A phenylalanine on a helix of the target, surrounded by hydrophobic binder side chains in the starting model, was the landmark of this site. The target was GrpE from a Bryobacteraceae bacterium, and the binder was a three-helix miniprotein of 63 residues. Every structure, gain, loss and neutral result described here was computed rather than measured.

Target sequence: MDENQQSTVVETPDSAESALDPETTAGTPQELLELRQSKAELQDRILRLQAEFDNFRKRTERERMEYAEFAGEMTIRAILPMLDDFERALKAAAGAENELVRGIELIYGRMLESLAKQGLESVSSLGNQFDPHLHEAIGRIESAEHQDGEILQEYQKGYRLKGRLLRPAMVQVAVRQ

Starting binder: GEEEIEEAFFLLMMAYLIVVMGFTLEDFEEMREFFDSLDPEEREEFLRELAEFILEYIEEEDQ

Folding the sequences together gives this model.
């Protein structure tokens, strides 16, 4: 009786189609295409923003020559929380040596210059005596080492606009028993 | 963290655009939506582009 010898099929099965469901599996051709399209859309948005900035820059330069400074008290009030957030971020980024941080610091300086020209001034707090015209005491701490009413911490910077208080500084003051 | 720093940088630059360069709240809303759609690497690139845009304006004003 002759035993049949079977040849081994050397062809690798190429039937993993059910393991690669395009709708649920990462790395599929469809998912890769969607990723490339999303990146292209981002690049196109950046280019459009750059073009809009360039056009706006040219128009704004001409219009600024015609306008007096128009930033009103309401606009300045609206940006004060942004200044608060930025000062916290700048402290957190202190010592970082990169071009973005340096550029941001320059922009901030020019912002402060523009606001100062409009009459914005910060309120002095730390190390001074509490002044109810300038400060709001939101914390008191007993201390034998400080003068009564001395400001120990500033929780929120206060501002004046053209001599009028826009918001008080929020501070912690020392009290003596 | 880094995300809070990037948020603050974005907001400062938006404030500059509005107060100094005359951008509108609608411009801010559009840029905010775009910025929020970016991943961290793309956010850093956007912030660099935005800063360069503002710095170019500042340099032209100084001339």

That phenylalanine, target F53, lay near target L49 and F56, facing binder helices 2 and 3. Binder helix 1 covered another hydrophobic surface, including target I79, M82, F86, I104, I107 and M111. Each round compared a set of binder swaps with the incumbent, the best design up to that point.

In round 1, Y16I/L38I/L50M/D62Y probably left the binder holding the target far less tightly. Binder Y16 had lain against target I107, R110 and M111, L38 against target L42, and L50 against target F53, while D62 had formed a salt bridge with target R110. Removing both an aromatic ring and a complementary charge near that arginine may have been costly, but the variant could not be placed reliably.

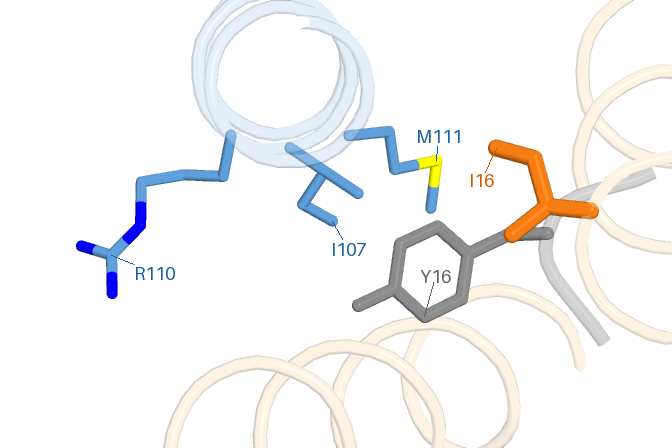
Y16I is shown beside target I107, R110 and M111, with the old side chain gray, the new one orange and target residues blue. Only one of the repeated predictions is pictured each time, with dashes for its possible hydrogen bonds; the text goes by what most predictions agree on, which may be fewer bonds.

In round 2, the L12M variant's affinity was estimated to be higher than the incumbent's. The leucine had touched target F86 and Y108; methionine kept both and also reached target I104, I107 and M111. Its longer, unbranched side chain probably fitted deeper among these hydrophobic residues. L12M was carried forward.

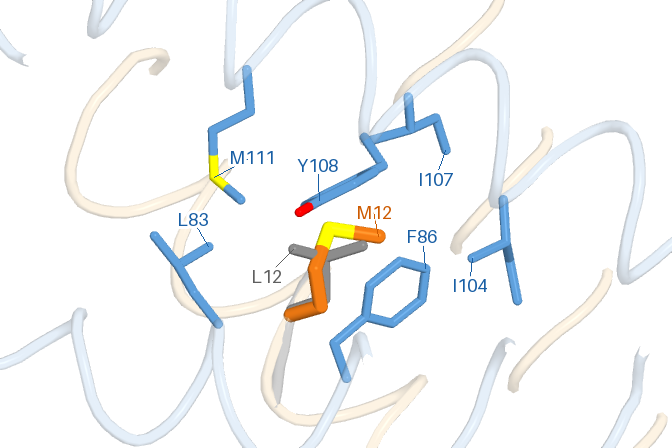
L12M is shown with target F86, I104, I107, Y108 and M111.

In round 3, F9M/I58Q was predicted to render the binder much less potent at binding. Binder F9 had covered target F86, A89, V101 and I104, whereas methionine retained only I104. Glutamine at 58 still met target I107 and R110, although it put a polar amide against a hydrocarbon side chain. Binder M13 and L47 also lost target I107 and L100, respectively. Reduced hydrophobic packing may have contributed, but the swaps could not be separated here.

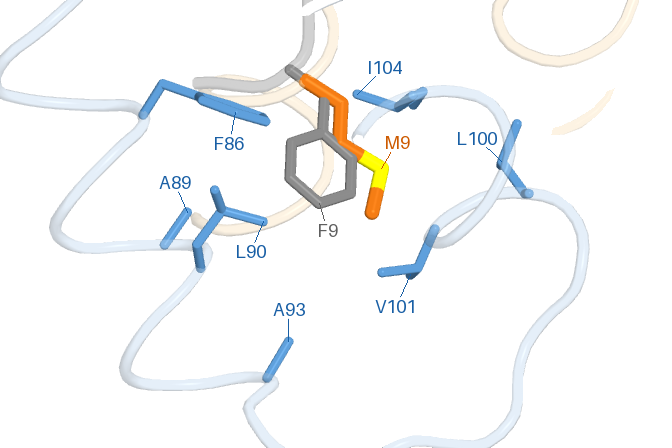
F9M is shown with target F86, A89, V101 and I104.

In round 4, the model indicated that F9R/F53L made the binder bind far worse, and it gave no dependable pose. Arginine brought a charge to the nonpolar patch around target F86 and I104, where burial would be expected to be costly. Leucine replaced the binder ring that had rested on target F53. Either change could have mattered.

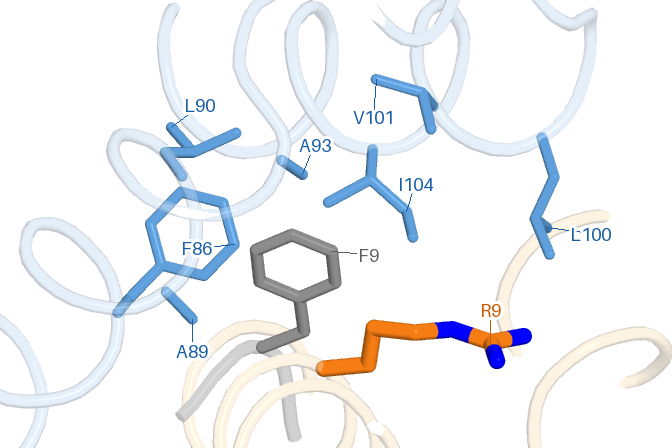
F9R is shown with target F86, A89, V101 and I104.

In round 5, with I58Q alone in place, predicted binding was weaker than for the incumbent. The helix 3 isoleucine had contacted target I107 and R110, and glutamine kept only R110, suggesting a poorer match to the nonpolar surface. The drop was smaller than in round 3, so F9M had probably added to the cost there.

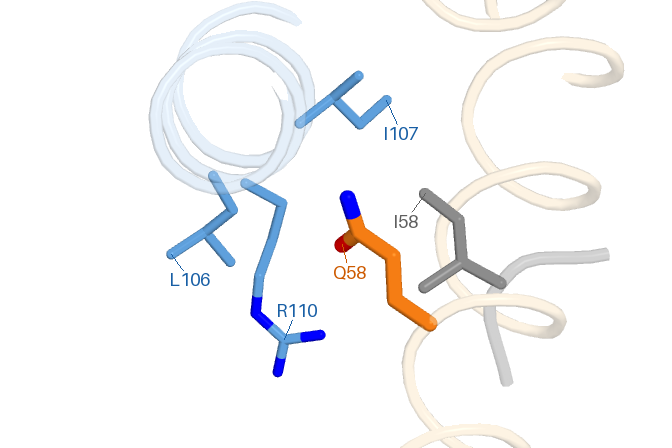
I58Q is shown with target L106, I107 and R110.

In round 6, F34L/F53I probably left binding about as tight as before. Leucine at 34 settled against target R45, which the phenylalanine had only grazed. Isoleucine at 53 kept target F53 and added target L49 and Q50, while binder L50 moved from target F53 to L49. These hydrophobic contacts seemed to be exchangeable without net benefit, and the incumbent stayed.

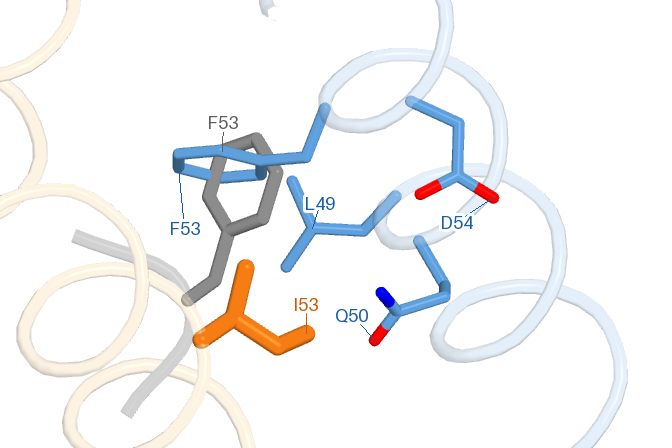
Binder F53I is shown with target L49, Q50 and F53.

In round 7, the affinity of L50K/Y57K was estimated to be far below the incumbent's. Lysine at 50 still lay against target F53, but brought a charge to a hydrophobic contact. Lysine at 57 exchanged the tyrosine's packing on target R64 for a salt bridge with target E61, and binder M13 lost target I107. The new ion pair apparently did not compensate.

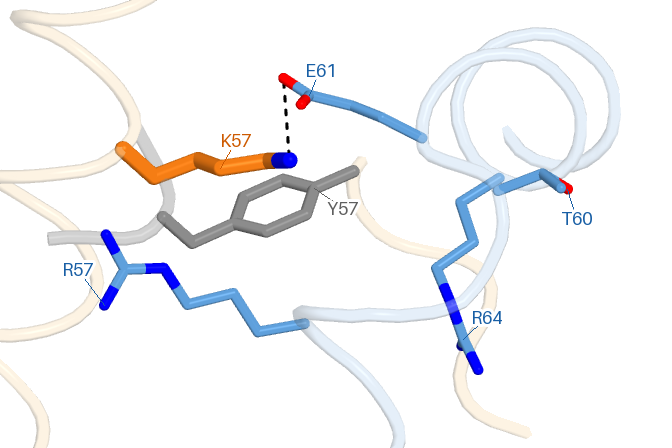
Y57K is shown with target R57, T60, E61 and R64.

In round 8, L38F/L55V was expected to make the binder much less potent at binding. Loop position 38 went from no stable contact to merely brushing target R45. The shorter valine at 55 kept target L106 and I107 but no longer reached G103, and binder M12 lost target M111. Looser packing was a plausible cause, though neither swap was tested alone.

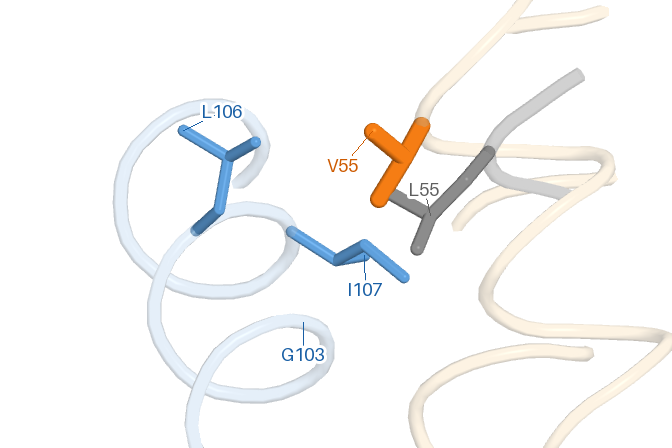
L55V is shown with target G103, L106 and I107.

In round 9, the computed verdict on I58L was that it bound worse. Like glutamine in round 5, leucine kept target R110 and lost I107. Binder M13 also lost target I107, and binder E61 its salt bridge with target R64. Because leucine matches isoleucine in size and is similarly hydrophobic, branching close to the backbone probably mattered here.

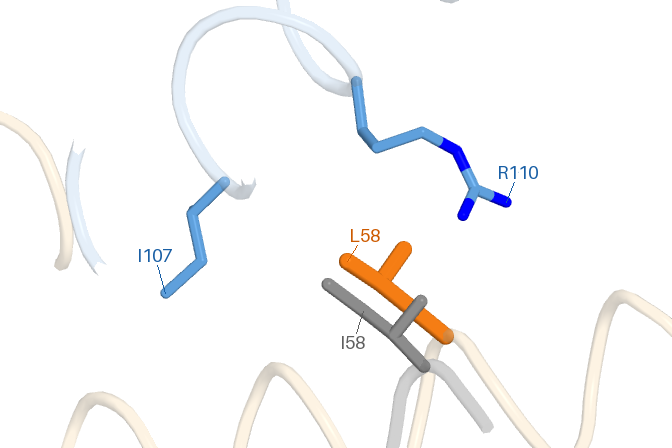
I58L is shown with target I107 and R110.

In round 10, with Y57W in place, modelled binding was about the same as the incumbent's. Tryptophan lay against target R64 as tyrosine had, suggesting that either flat ring could accommodate the arginine. A hydrogen bond appeared between binder S37 and target R45 without evident benefit, and Y57 was kept.

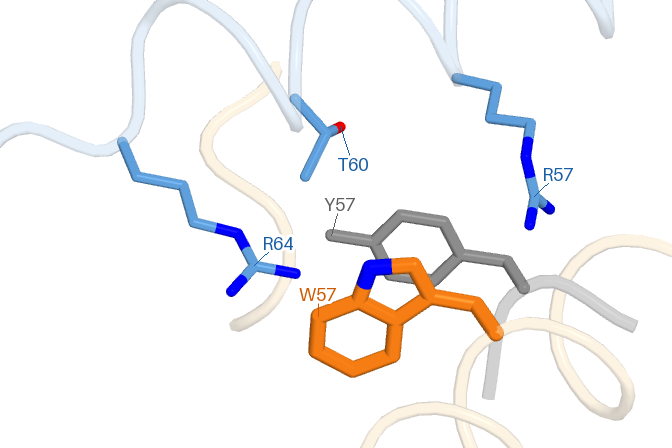
Y57W is shown with target R57, T60 and R64.

In round 11, A15E/I54A/E60Y/E61K probably weakened binding greatly, and no trustworthy pose emerged. Binder A15 had faced target I79, an unpromising neighbor for a carboxylate, and alanine at 54 shortened a side chain that had rested on target I107. E60Y removed a possible repulsion with target E61, but E61K reversed the charge that had paired with target R64. The individual effects remained unresolved.

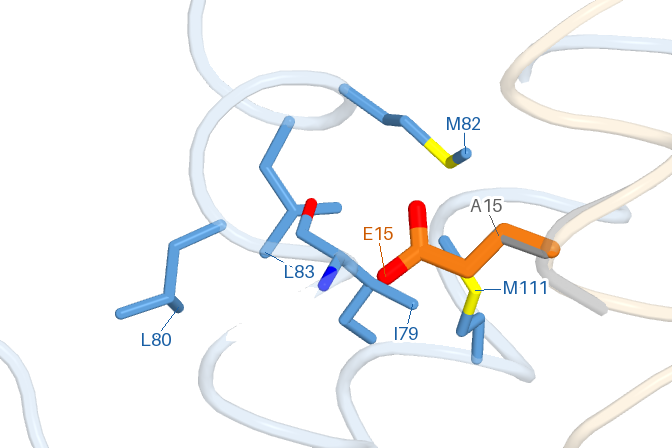
A15E is overlaid on the earlier design's pose, near target I79, M82 and M111.

In round 12, the affinity of F9M/L11S/V20N/E56D was estimated to exceed the incumbent's. Asparagine at 20 formed a hydrogen bond with target S114, which valine had scarcely reached. Serine at 11 still touched target M82, binder A15 and F28 gained that residue, and binder L25 met target A78. Against this, methionine at 9 kept target V101 and I104 but lost F86 and A89, and aspartate at 56 gave up the salt bridge with target R57. The hydrogen bond and added packing may have outweighed the losses. All four swaps were carried forward, so F9M was acceptable in this combination, though not shown to help.

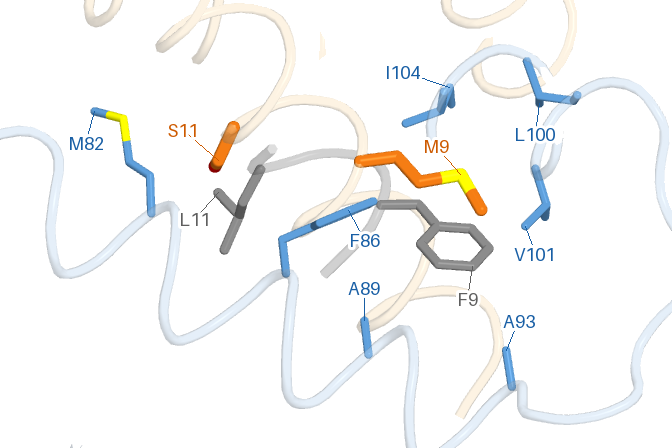
F9M and L11S are shown with target M82, F86, A89, V101 and I104.

In round 13, I5M/L25F was predicted to make the binder more potent at binding. Methionine at 5 kept target A89 and reached V101, while phenylalanine on helix 2 extended from target A78 to I79. Binder M9 gave up target V101 and gained F86. The longer or larger side chains probably covered opposite ends of the hydrophobic surface more fully, and both were carried forward.

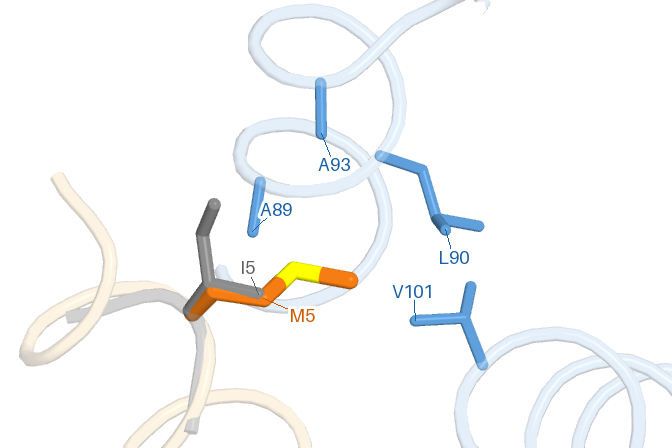
I5M is shown with target A89, L90, A93 and V101.

In round 14, the model marked L17H/F25Y/E42R/L55I as binding far worse. Tyrosine at 25 left target A78 and I79 and only skimmed M82, perhaps because its hydroxyl suited that nonpolar spot poorly. Arginine at 42 abolished a salt bridge with target R45. Position 17 made no lasting contact before or after, and isoleucine at 55 kept target G103 and I107. The whole binder shifted, further obscuring the cause.

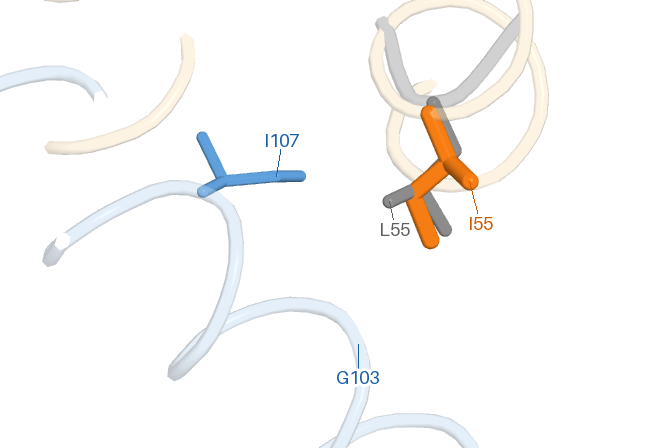
L55I is shown with target G103 and I107, with the old binder overlaid on the new pose.

In round 15, with F34V in place, computed binding was essentially unchanged. The phenylalanine had lain on target L49 and E52, whereas valine only grazed these and target R45. Together with round 6, this suggested that position 34 did not need a large ring. The incumbent was retained.

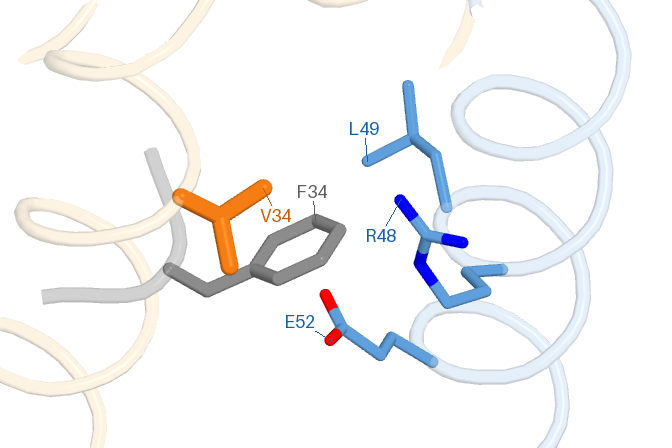
F34V is shown with target R48, L49 and E52.

In round 16, F25D/Y57F probably left the binder attached less tightly. Aspartate lost the contacts with target A78 and I79, as might be expected of a short, charged side chain, and binder M9 and V19 lost target F86 and L115, respectively. Phenylalanine at 57 packed against target R64 more fully than tyrosine had, and binder E60 and E61 gained salt bridges with target R57 and R64. These gains apparently did not offset the lost packing.

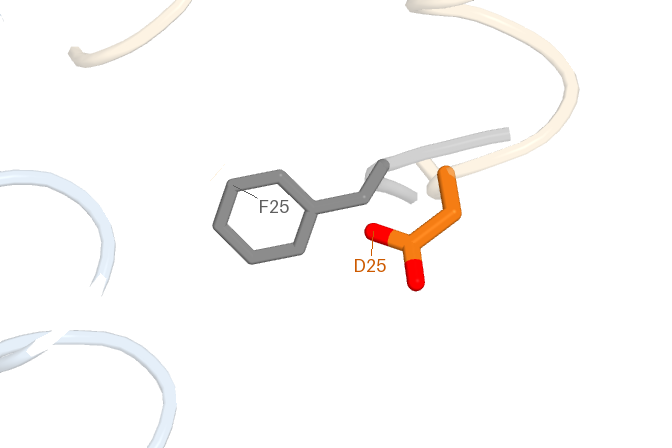
F25D is shown with the old binder overlaid on the new pose and no target residue close enough to draw.

In round 17, the affinity of M9F/V19A/F25Y/D27G was estimated to fall far below the incumbent's. Binder V19 had packed against target I79, M111 and L115, whereas alanine made only glancing contacts. Tyrosine at 25 again lost target A78 and I79, and glycine at 27 removed a faint contact with target R59. The restored F9 met target F86, V101 and I104, but binder M5 lost target A89 and V101. Poorer coverage around target I79 offered one explanation.

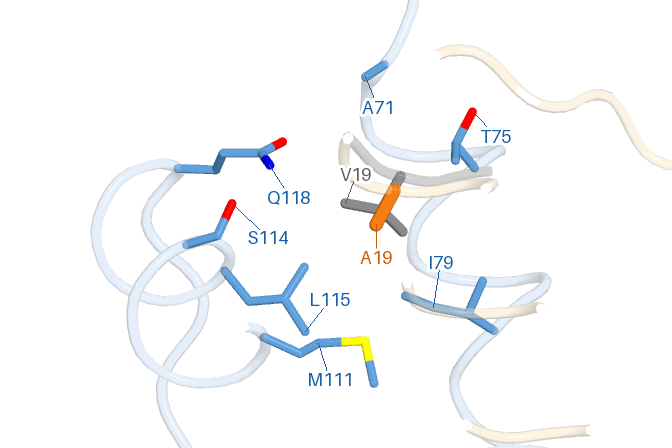
V19A is shown with target T75, I79, M111, L115 and Q118.

The best design overall was that of round 13, carrying I5M/F9M/L11S/L12M/V20N/L25F/E56D. It was predicted to bind far better than the starting design, with a confidently modelled interface.

Final binder: GEEEMEEAMFSMMMAYLIVNMGFTFEDFEEMREFFDSLDPEEREEFLRELAEFILDYIEEEDQ

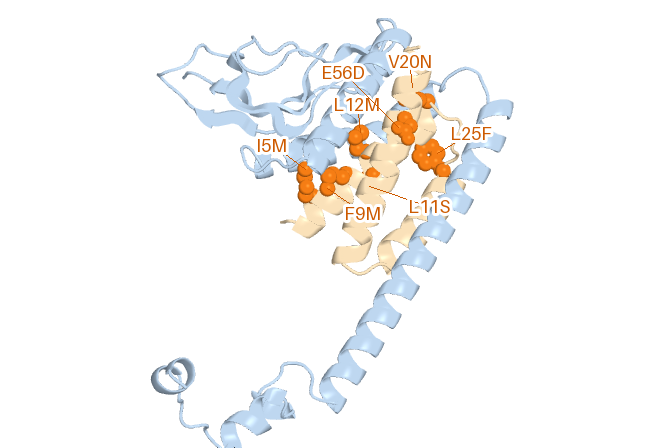
The final complex is shown with the target pale blue, the binder pale orange and the side chains that differ from the start as orange spheres.

Overall, the predictions favored close hydrophobic coverage of the target surface formed by I79, F86, I104, I107 and M111. The clearest preferences, from single swaps, were methionine over leucine at binder position 12 and isoleucine over leucine or glutamine at 58. Combined swaps supported, less directly, methionine at 5, valine at 19, phenylalanine at 25 and a hydrogen-bonding asparagine at 20, with methionine or phenylalanine at 9 depending on context. The best model also kept binder Y16, I54 and L55 on target I107, binder F46 and L50 on target F53, and acidic residues at 42 and 62 opposite target R45 and R110.

Binder positions 34 and 53 tolerated smaller hydrophobic residues, and 57 accepted tryptophan. The predictions disfavored variants with charges at the nonpolar positions 9, 15, 25 and 50, tyrosine at 25, or shorter side chains at 19, 54 and 55, although each of these was tested only alongside other swaps.